# Fitting a minibinder to a bacterial MarR family regulator

The surface this binder covers is made of short helical stretches, neighbouring strands and an arginine-rich loop, with hydrophobic and charged side chains lying side by side. It belongs to a bacterial transcriptional regulator of the MarR family.

Target sequence: MMERRTGPEDPQAPGRLCLGVPSSSSRSVSMDSSSEPAVDQSRLQRFLGYRLTRAEIHIHKLFARRVAELDLKPSEFSILVLIHSNPGIYLRQLGEALDISPSNLVPVVERLVQRGLIGRQPDPRDRRLQQLHMTAEGSALQARAEGVVVQLEDELEQLLTSTEQRHLFAALDKLMAIQESQPG

Starting binder, a helical protein of 93 residues: SEDEERERLFTPGILMLFAFIETEEDVLKIAAYWPEHMQEEIAEYLRAAQEVVDSSDPSESEEELLERIYREFKRRDPNFRAFAKEYLEFVAQ

Co-folded model of the target and the binder:
């Protein structure tokens, strides 16, 4: 674990938004031999996939911190949202929608059932098929968590102009529509 | 006690895994999420539980079904507590 002390330019200061508007001209003049150099990421930063991953990691940490105040993990919030929107969703459909492996999904769903936030019942025609539904307690918690997430979303959108938001969403839609040829 | 072991380890999580199994290939895919040295034993337990689930009467409660799976695991490996305990605890998280 490495800790660094920063002076008055601490980007962690409350109310600062400098993280959301990095300039291409922003470079450190303290790159002389007496300072500890930052890791050079420039070769990776050329790649769209790398930039998307880094942005997602940062936003995810903010999101995780906010929902943790409600004793929820991000994966649990996502599961609750999908069950709320899709009553009677099958467990397999949930795993496919979230792209979560069965070995990672089953323990999380089990915990949500144990907490009384969702209910689970086998399909009467095929016991292997598991259907999920929200409980009243789960719906109440999901509504509170959604309020916290909406507030975070508002803060993030204030970092962008309307034009930037439209272009970003359009670009993301194009990227999500990419399909690969299937091998034989 | 055996009652405490069964209640802690044999939870609905075992039954939920079968929502992802239609073929032998699915068994192997699920087992592949564990370390390589555990995969064959995990697959064997999944197959044994699948036989119990497939042969179950629709009127059988989940509690009764989990008890039969527990008995089948004990019949197959009376000393499964050391290994299967870690596996079942993982599933029950």
């Amino acid at each position: 674990m490495m800790e660094r002390r920063t002076g008055p330019e601490d980007p962690q200061a409350p109310g600062r938004l400098c993280l959301g508007v990095p300039s291409s001209s922003s470079r450190s003049v303290s790159m002389d031999s007496s300072s500890e150099p930052a890791v050079d990421q420039s070769r990776l930063q050329r790649f769209l996939g790398y930039r998307l991953t880094r942005a997602e990691i940062h936003i995810h940490k903010l999101f995780a911190r906010r929902v943790a105040e409600l004793d929820l993990k991000p994966s649990e919030f996502s599961i609750l949202v999908l069950i709320h929107s899709n009553p009677g969703i099958y467990l397999r459909q949930l795993g496919e929608a979230l792209d979560i492996s069965p070995s990672n999904l089953v323990p999380v769903v089990e915990r949500l059932v144990q907490r009384g936030l969702i209910g689970r019942q086998p399909d009467p025609r095929d016991r292997r098929l598991q259907q999920l539904h929200m409980t009243a307690e789960g719906s109440a918690l999901q509504a509170r968590a959604e309020g916290v997430v909406v507030q975070l979303e508002d803060e993030l959108e204030q970092l962008l102009t309307s034009t930037e938001q439209r272009h970003l969403f359009a670009a993301l839609d194009k990227l999500m529509a990419i399909q690969e040829s299937q091998p034989g | 006690s055996e009652d405490e072991e069964r209640e802690r380890l044999f939870t609905p999580g075992i039954l939920m895994l079968f929502a992802f199994i239609e073929t032998e290939e699915d068994v192997l895919k699920i087992a592949a999420y564990w370390p390589e040295h555990m995969q064959e034993e995990i697959a064997e337990y999944l197959r044994a539980a699948q036989e119990v689930v497939d042969s179950s009467d629709p009127s059988e409660s989940e509690e009764e079904l989990l008890e039969r799976i527990y008995r089948e695991f004990k019949r197959r490996d009376p000393n499964f507590r050391a290994f299967a305990k870690e596996y079942l605890e993982f599933v029950a998280q």

All structures and binding effects described here are computed predictions, and none has been measured in an experiment. Each step mutates the template, meaning the best design so far, and is compared with it. Mutations are always in the binder, and the contact partners named for a binder residue are always in the target.

## 1. What does Met16Ile + Glu60Asp do to the starting design?

Met16 lies in the binder's first helix and Glu60 in a loop. Neither has assignable contacts, because the starting design cannot be placed reliably on the target. The variant scores below the start, which remains the template. Its placement is also uncertain, so contacts cannot explain the result.

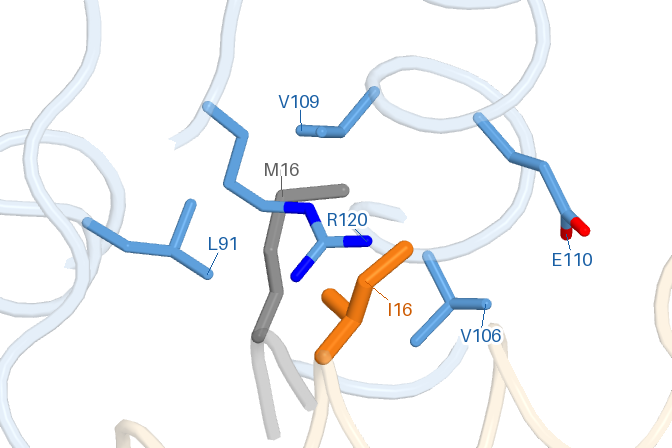
Met16Ile near target Leu91, Val106 and Arg120, with the old binder laid onto the new pose, the old side chain gray, the new one orange and target residues blue. Throughout, dashed lines are the polar contacts of just the one model drawn; the text goes by what most predictions agree on, which may be fewer bonds.

## 2. How does Gly13His + Phe18Thr fare?

Both positions are in the first helix, still without defined partners. The predicted effect is strongly positive, and the variant becomes the template.

The binder now takes a definite position, with His13 against target Val106, Pro107 and Glu110, while Thr18 makes no lasting contact. Histidine plausibly supplies packing surface that glycine lacks, and replacing glycine may steady the helix. Removing Phe18 could also contribute.

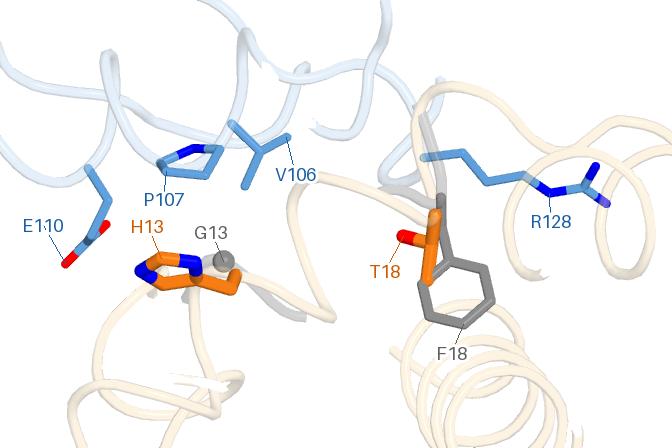
Gly13His + Phe18Thr, with target Val106, Pro107, Glu110 and Arg128.

## 3. What follows from Pro12Ala + Gln50Ala?

Pro12, in the first helix, rests on target Glu110, and Gln50, in the third, grazes Arg128. The pair is predicted to be harmless but no improvement, so the template stays.

Ala12 only brushes Glu110 and Arg120, and Ala50 brushes Arg128. The backbones of binder Ile21 and Pro58 gain hydrogen bonds to Arg128 and Arg127 respectively, while binder Tyr33 leaves Pro102. Neither original side chain seems essential.

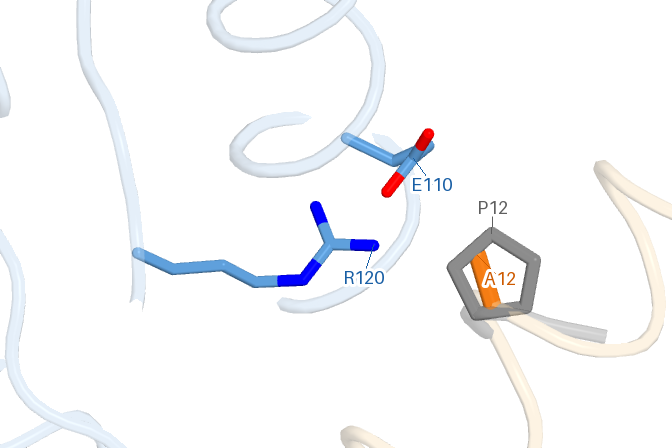
Pro12Ala beside target Glu110 and Arg120.

## 4. What is the effect of Ala19Ile + Ile21Val?

Ala19, late in the first helix, sits against target Gln130, and Ile21, in the following loop, lightly touches Arg92 and Arg128. The variant scores far below the template and is dropped.

Ile19 meets Arg128 and Gln130 and makes a backbone hydrogen bond to Arg92, while the Val21 backbone bonds to Arg128. Elsewhere, binder Tyr33 loses Pro102, and binder Val53 loses its packing against Arg127 and Arg128. A branched side chain at 19 may push the binder off these supports, though Val21 could share the blame.

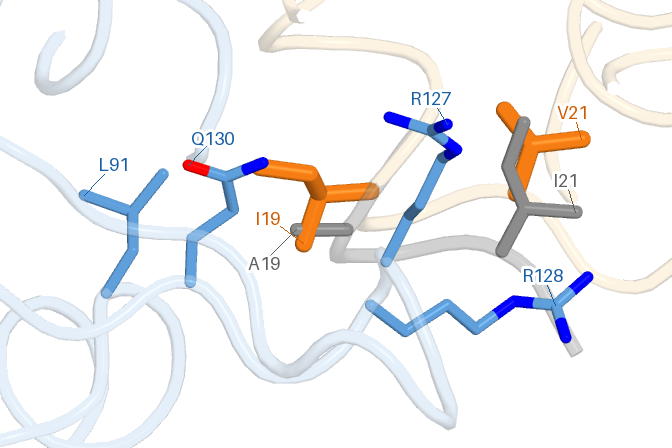
Ala19Ile + Ile21Val among target Leu91, Arg127, Arg128 and Gln130.

## 5. How does His13Asn + Val53Glu compare?

His13 covers target Val106, Pro107 and Glu110, and Val53, in the third helix, lies against Arg127 and Arg128. The combination is predicted to be very harmful and is not kept.

Asn13 no longer reaches Pro107, and Glu53 barely meets the arginines despite its opposite charge. Binder Ser56 loses its hydrogen bond to Arg127, and binder Glu62 comes off Pro122. Lost packing is a likely cause: arginine offers a hydrocarbon stem as well as a charge, and valine can use it.

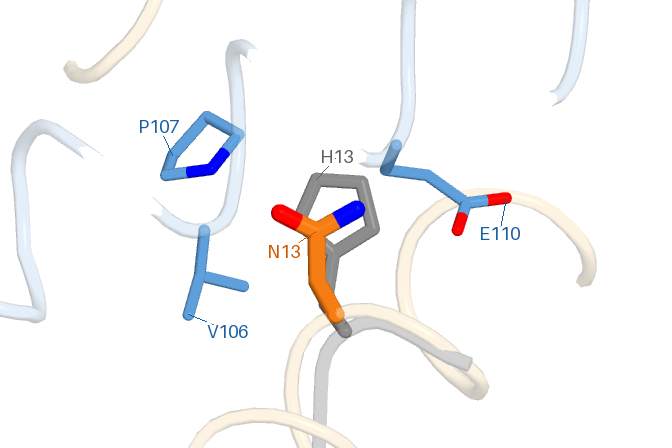
His13Asn facing target Val106, Pro107 and Glu110.

## 6. What happens with His13Arg + Glu62Gln?

His13 rests on the target helix bearing Val106, Pro107 and Glu110. Glu62, in the binder's fourth helix, forms a salt bridge with Arg120 and leans on Pro122. The predicted effect is strongly negative, leaving the template unchanged.

This variant has no reliable placement, so its contacts are unknown. Adding a positive charge and removing a negative one may suit this arginine-rich surface poorly.

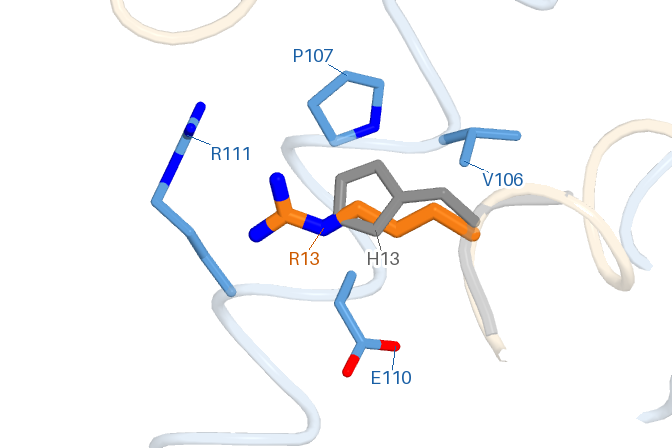
His13Arg, with the variant laid onto the earlier design's pose, near target Val106, Pro107, Glu110 and Arg111.

## 7. Where does Met16Phe + Gln50Asp rank?

Met16 nestles among target Leu91, Val106, Val109, Glu110 and Arg120, while Gln50 skims Arg128. The variant scores far below the template and is set aside.

Phe16 keeps the methionine's partners and adds Val113 and Gln130, and Asp50 still only skims Arg128. Touching more residues need not mean fitting better: a rigid ring may crowd a space to which flexible methionine adapts. Aspartate, a poor helix former, may carry its own cost.

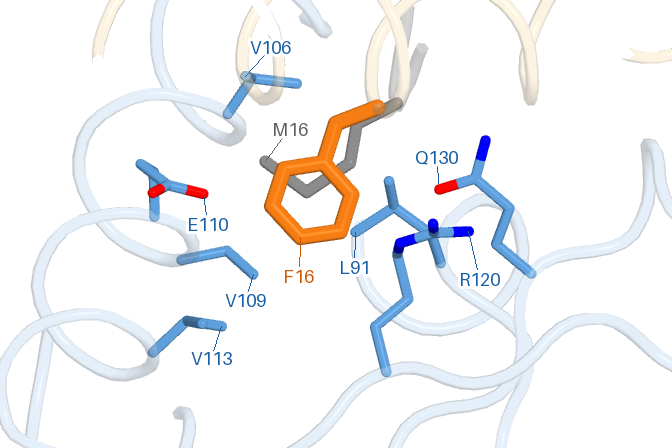
Met16Phe among target Leu91, Val106, Val109, Val113 and Arg120.

## 8. What comes of Phe20Trp + Trp34Phe + Gln50Ile?

Phe20, in the first helix, lies on target Leu91, Arg92 and Pro102, with a backbone hydrogen bond to Arg92. Trp34, in a loop, contacts Ser103, and Gln50 grazes Arg128. The set is predicted to be helpful, and all three mutations enter the template.

Trp20 lacks that backbone bond but extends the packing to Leu105 and Val106. Phe34 keeps Ser103, and Ile50 settles against Arg128. Binder Ile21 gains a backbone bond to Arg128, and binder Ile30 reaches Pro102. Fuller hydrophobic coverage probably explains the gain, though no single mutation can be credited.

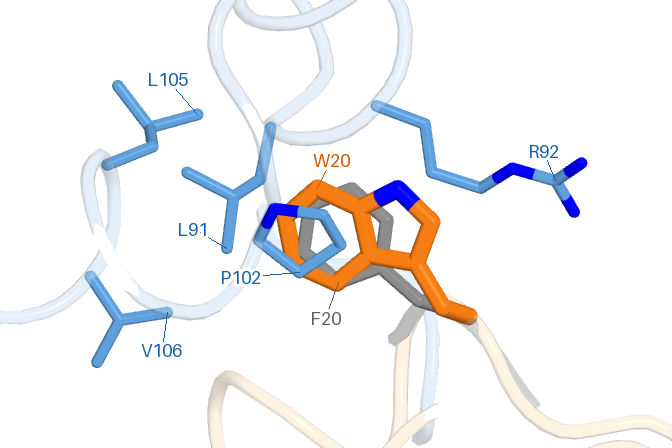
Phe20Trp with target Leu91, Arg92, Pro102, Leu105 and Val106.

## 9. What does Ala19Trp + Glu22Gln change?

Ala19 now lightly touches target Leu91, Arg92 and Arg128, and Glu22, in the adjoining loop, forms a salt bridge with Arg92. The pair is predicted to be very harmful and is discarded.

Trp19 presses on Leu91, Arg120 and Gln130, while Gln22 has no stable partner. The binder's Trp20 backbone gains a bond to Arg92, but its Glu62 leaves Pro122. Crowding at 19 and the missing salt bridge are both plausible causes.

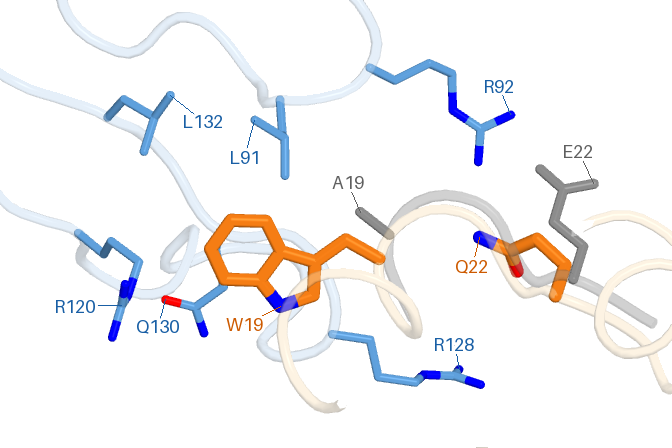
Ala19Trp + Glu22Gln near target Leu91, Arg92, Arg120 and Gln130.

## 10. How does the design respond to Met16Glu + Ala19Ser?

Met16 occupies the patch formed by target Leu91, Val106 and Val109, edged by Glu110 and Arg120. Ala19 brushes Leu91, Arg92 and Arg128. The predicted effect is negative, so the template stands.

Glu16 forms a salt bridge with Arg120, but loses Val109 and sits near the like charge of Glu110. Ser19 hydrogen bonds to the Arg128 backbone, and binder Glu62 loses Pro122. Placing a charge in a largely hydrophobic site probably costs more than the new bonds repay.

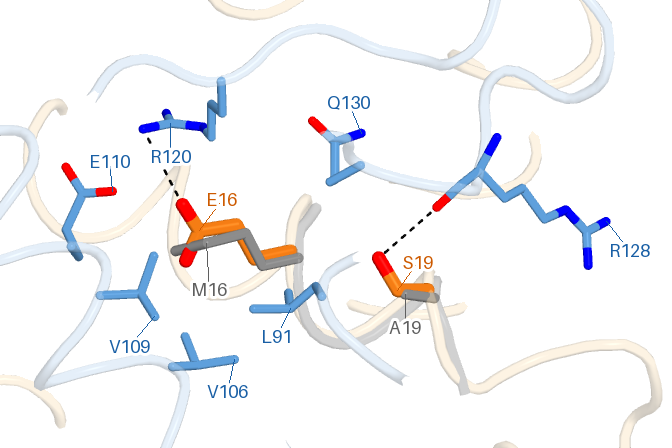
Met16Glu + Ala19Ser with target Leu91, Val109, Glu110, Arg120 and Arg128.

## 11. What about Ala19Trp + Glu22Asp + Ser61Trp?

Ala19 sits loosely by target Leu91, Arg92 and Arg128, Glu22 pairs with Arg92, and Ser61, in a loop, grazes Arg127. The variant scores far below the template and goes no further.

Trp19 contacts Leu91 and Gln130 and bonds to the Arg128 backbone. Asp22 preserves the salt bridge, Trp61 finds no lasting partner, and binder Glu62 again loses Pro122. Trp19 has now accompanied a large drop with and without the bridge, which suggests that it is too bulky, although it is not tested alone.

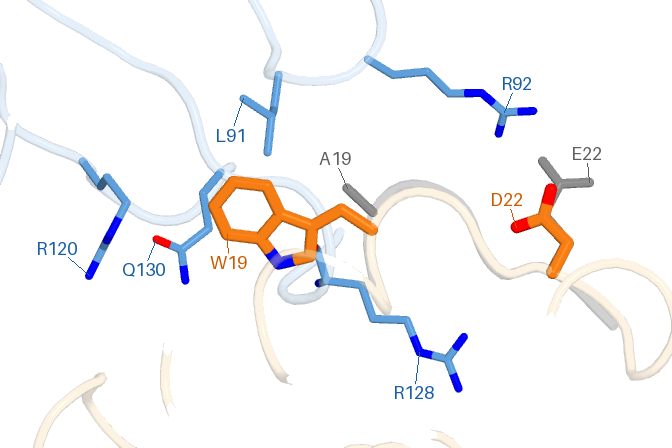
Ala19Trp + Glu22Asp beside target Leu91, Arg92, Arg128 and Gln130.

## 12. What results from Glu22Val + Tyr33Gln?

Glu22 holds the salt bridge to target Arg92, and Tyr33, in the second helix, lies across Ser101, Pro102 and Ser103. The predicted effect is strongly negative, and neither mutation is kept.

Val22 contacts Pro102, and Gln33 hydrogen bonds to Ser101 and Ser103. The whole binder shifts: its Ile14 takes over Val106, Pro107 and Glu110 as its Pro12 and His13 lose packing there. Glu22 may therefore help hold the first helix in register, though the two mutations cannot be separated.

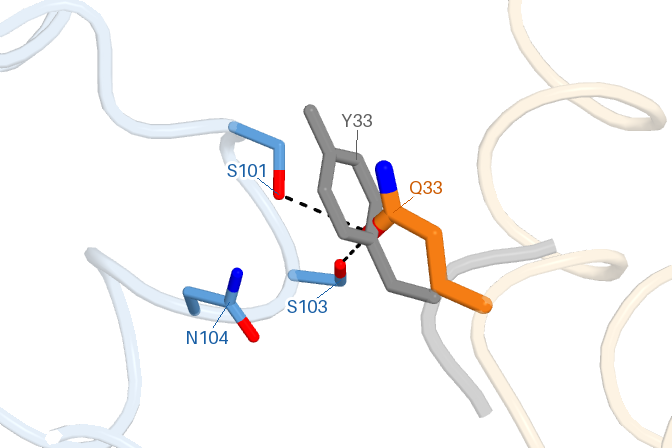
Tyr33Gln near target Ser101, Ser103 and Asn104, with the old binder laid onto the new pose.

## 13. How does Leu17Phe + Ala19Gln turn out?

Leu17, in the first helix, rests on target Pro102 and Val106, while Ala19 just reaches Leu91, Arg92 and Arg128. The variant scores about level with the template, which is retained.

Phe17 adds contact with Ser103 as binder Phe34 loses it. Gln19 bonds to the backbones of Leu91 and Arg92 and lies against both and Leu129, and the binder's Leu15 backbone bonds to Gln130. Position 19 apparently accepts a longer side chain if it is slim and flexible, but the added bonds bring no net predicted gain.

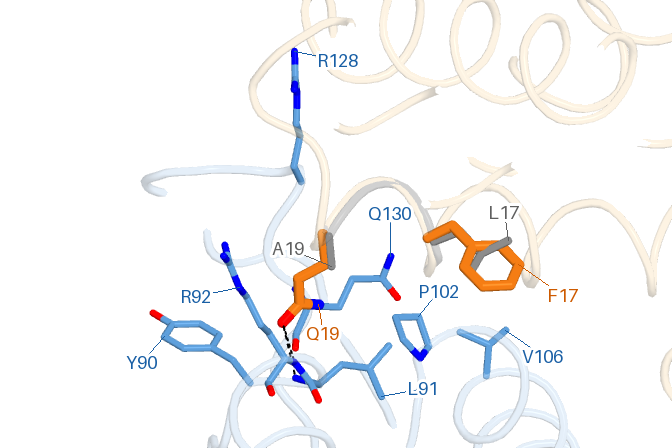
Leu17Phe + Ala19Gln among target Leu91, Arg92, Pro102 and Val106.

## 14. What does Leu15Tyr + Tyr33Glu do?

Leu15, in the first helix, makes only glancing contact with target Gln130, and Tyr33 covers Ser101, Pro102 and Ser103. The variant scores above the template and replaces it.

Tyr15 lies against Gln130, bonds to it through its own backbone, and hydrogen bonds to the Arg127 backbone. Glu33 stays on Pro102 and Ser103 and bonds to both the side chain and backbone of Ser103. Tyrosine's hydroxyl offers a polar reach that leucine lacks, and a hydrogen bond acceptor suits the start of a target helix, where backbone NH groups are exposed. Either or both may explain the gain.

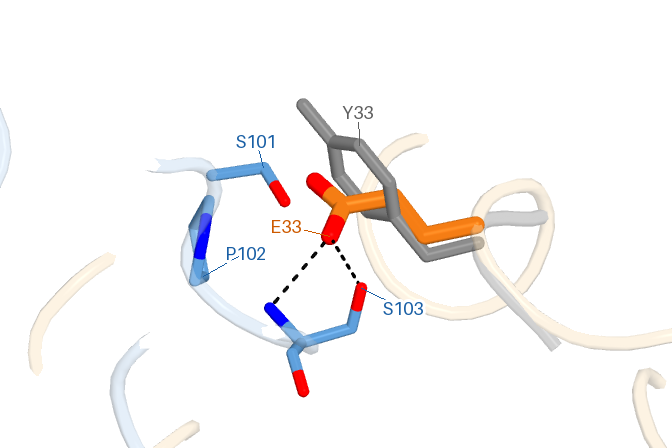
Tyr33Glu next to target Ser101, Pro102 and Ser103.

## 15. Where does Ala19Ser + Leu66Val stand?

Ala19 skims target Leu91, Arg92, Arg128 and Leu129, and Leu66, in the fourth helix, grazes Arg120. The predicted effect is neutral, and the template stays.

Ser19 sits against Leu91 and bonds to the backbones of Arg128 and Gln130, and binder Thr18 also bonds to the Arg128 backbone. Val66 has no steady partner, and binder Glu62 loses its packing against Arg120. Serine seems tolerated, which points to Met16Glu as the likelier burden in step 10.

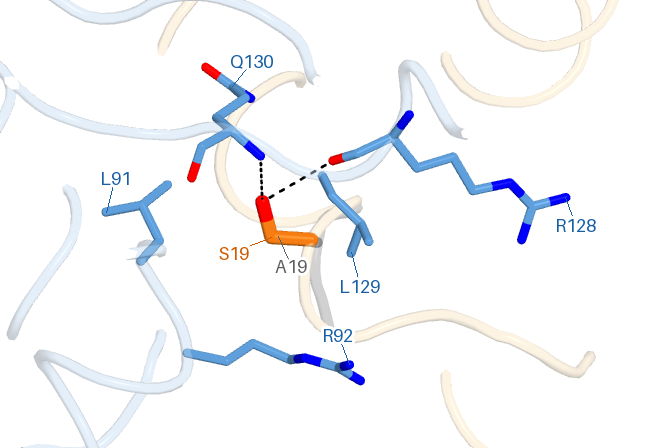
Ala19Ser with target Leu91, Arg92, Arg128, Leu129 and Gln130.

## 16. What is predicted for Glu33Gln + Phe34Leu?

Glu33 contacts target Pro102 and hydrogen bonds to Ser103, on which Phe34 also rests. The pair is predicted to be harmless, with no advantage, and is not adopted.

Gln33 reproduces the glutamate's contacts, while Leu34 only brushes Ser103. Hydrogen bonding thus seems to matter more than charge at 33. The result also casts suspicion on Glu22Val in step 12, although the template differed there.

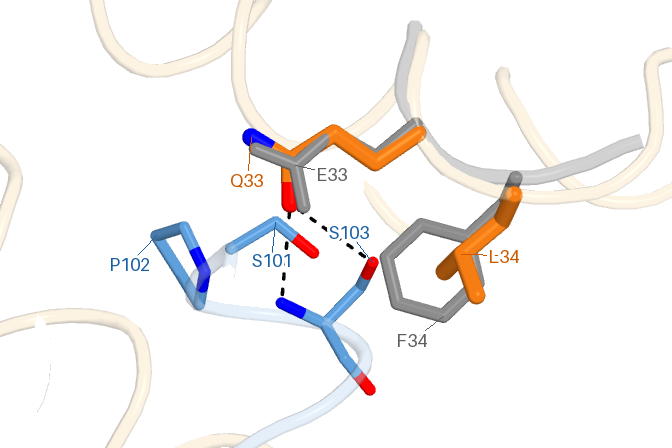
Glu33Gln + Phe34Leu beside target Ser101, Pro102 and Ser103.

## 17. How does Ala32Gly + Glu60Met perform?

Ala32, in the second helix, has no persistent target contact, and Glu60 bonds through its backbone to Arg127. The variant scores about the same as the template and is not carried forward.

Gly32 likewise has no partner, and Met60 only grazes Arg127. The binder's Asp57 backbone gains a bond to Arg127 as its Ser56 loses one, and its Val53 comes off Arg128. This binder loop seems able to hold Arg127 in more than one way.

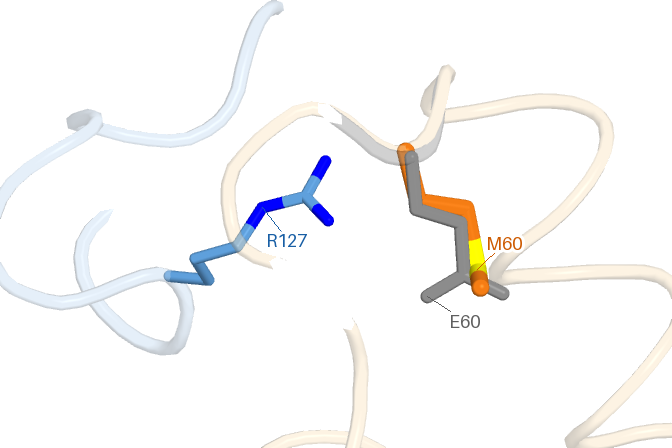
Glu60Met near target Arg127.

## 18. What happens with His13Ala + Met16Asp?

His13 lies on target Val106, Pro107 and Glu110, and Met16 sits among Leu91, Val106, Val109, Glu110 and Arg120. The pair is predicted to be harmful, and the template is kept.

Ala13 only skims Val106 and Glu110. Asp16 gains a salt bridge with Arg120 and a hydrogen bond to Gln130, but loses Val109 and approaches the negative Glu110. Binder Pro12 leaves Glu110, and binder Glu22 loses its bridge to Arg92. As in step 10, new polar bonds apparently fail to make up for lost packing.

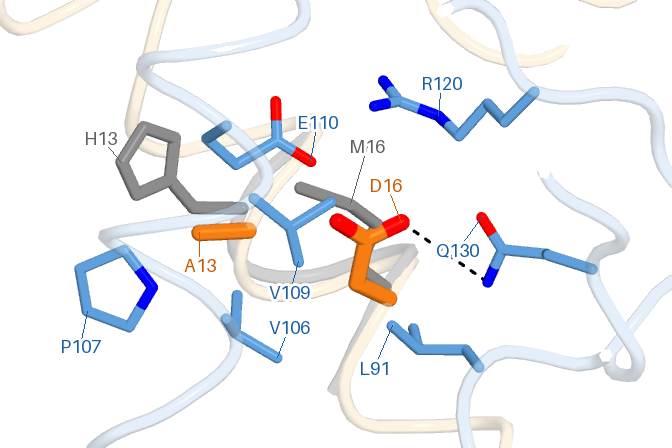
His13Ala + Met16Asp with target Val106, Pro107, Glu110, Arg120 and Gln130.

## Which design ranks highest?

The template from step 14 ranks highest, scoring far above the start with a confidently predicted interface. It carries Gly13His + Phe18Thr from step 2, Phe20Trp + Trp34Phe + Gln50Ile from step 8, and Leu15Tyr + Tyr33Glu from step 14.

Final sequence: SEDEERERLFTPHIYMLTAWIETEEDVLKIAAEFPEHMQEEIAEYLRAAIEVVDSSDPSESEEELLERIYREFKRRDPNFRAFAKEYLEFVAQ

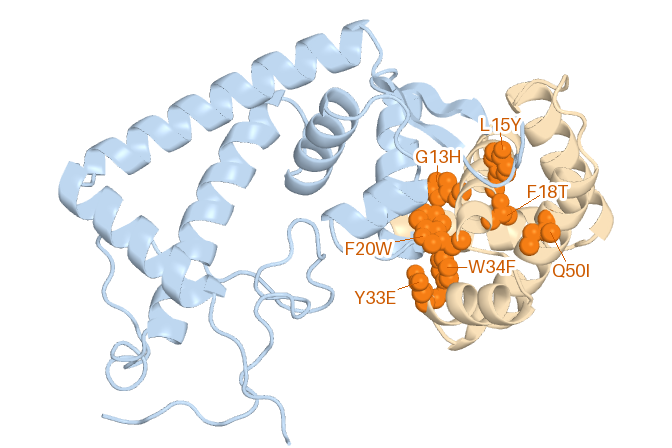
The whole final complex, with the target pale blue, the binder pale orange and the side chains that differ from the start as orange spheres.

## What does this target want from a binder?

Mutations always come in groups here, so preferences at single positions are inferences. The predictions favor a first helix that covers the target's hydrophobic surface closely: histidine at 13 over Val106 and Pro107, flexible methionine at 16 among Leu91, Val106 and Val109, a hydrophobic residue at 17, and a large aromatic at 20 reaching Pro102 and Leu105.

Around that core, they favor acidic binder residues facing target arginines, with Glu22 at Arg92, Asp54 at Arg128 and Glu62 at Arg120. They also favor nonpolar side chains at 50 and 53 against the target's arginine loop, tyrosine at 15 by Gln130, and glutamate or glutamine at 33 to bond with Ser103. Position 19 does best small or slim, as alanine, serine or glutamine.

The predictions disfavor variants with isoleucine or tryptophan at 19, an acid or a stiffer hydrophobic side chain at 16, a replacement for His13, or no acid at 22. In these models, extra hydrogen bonds and salt bridges do not rescue a design whose central packing is disturbed.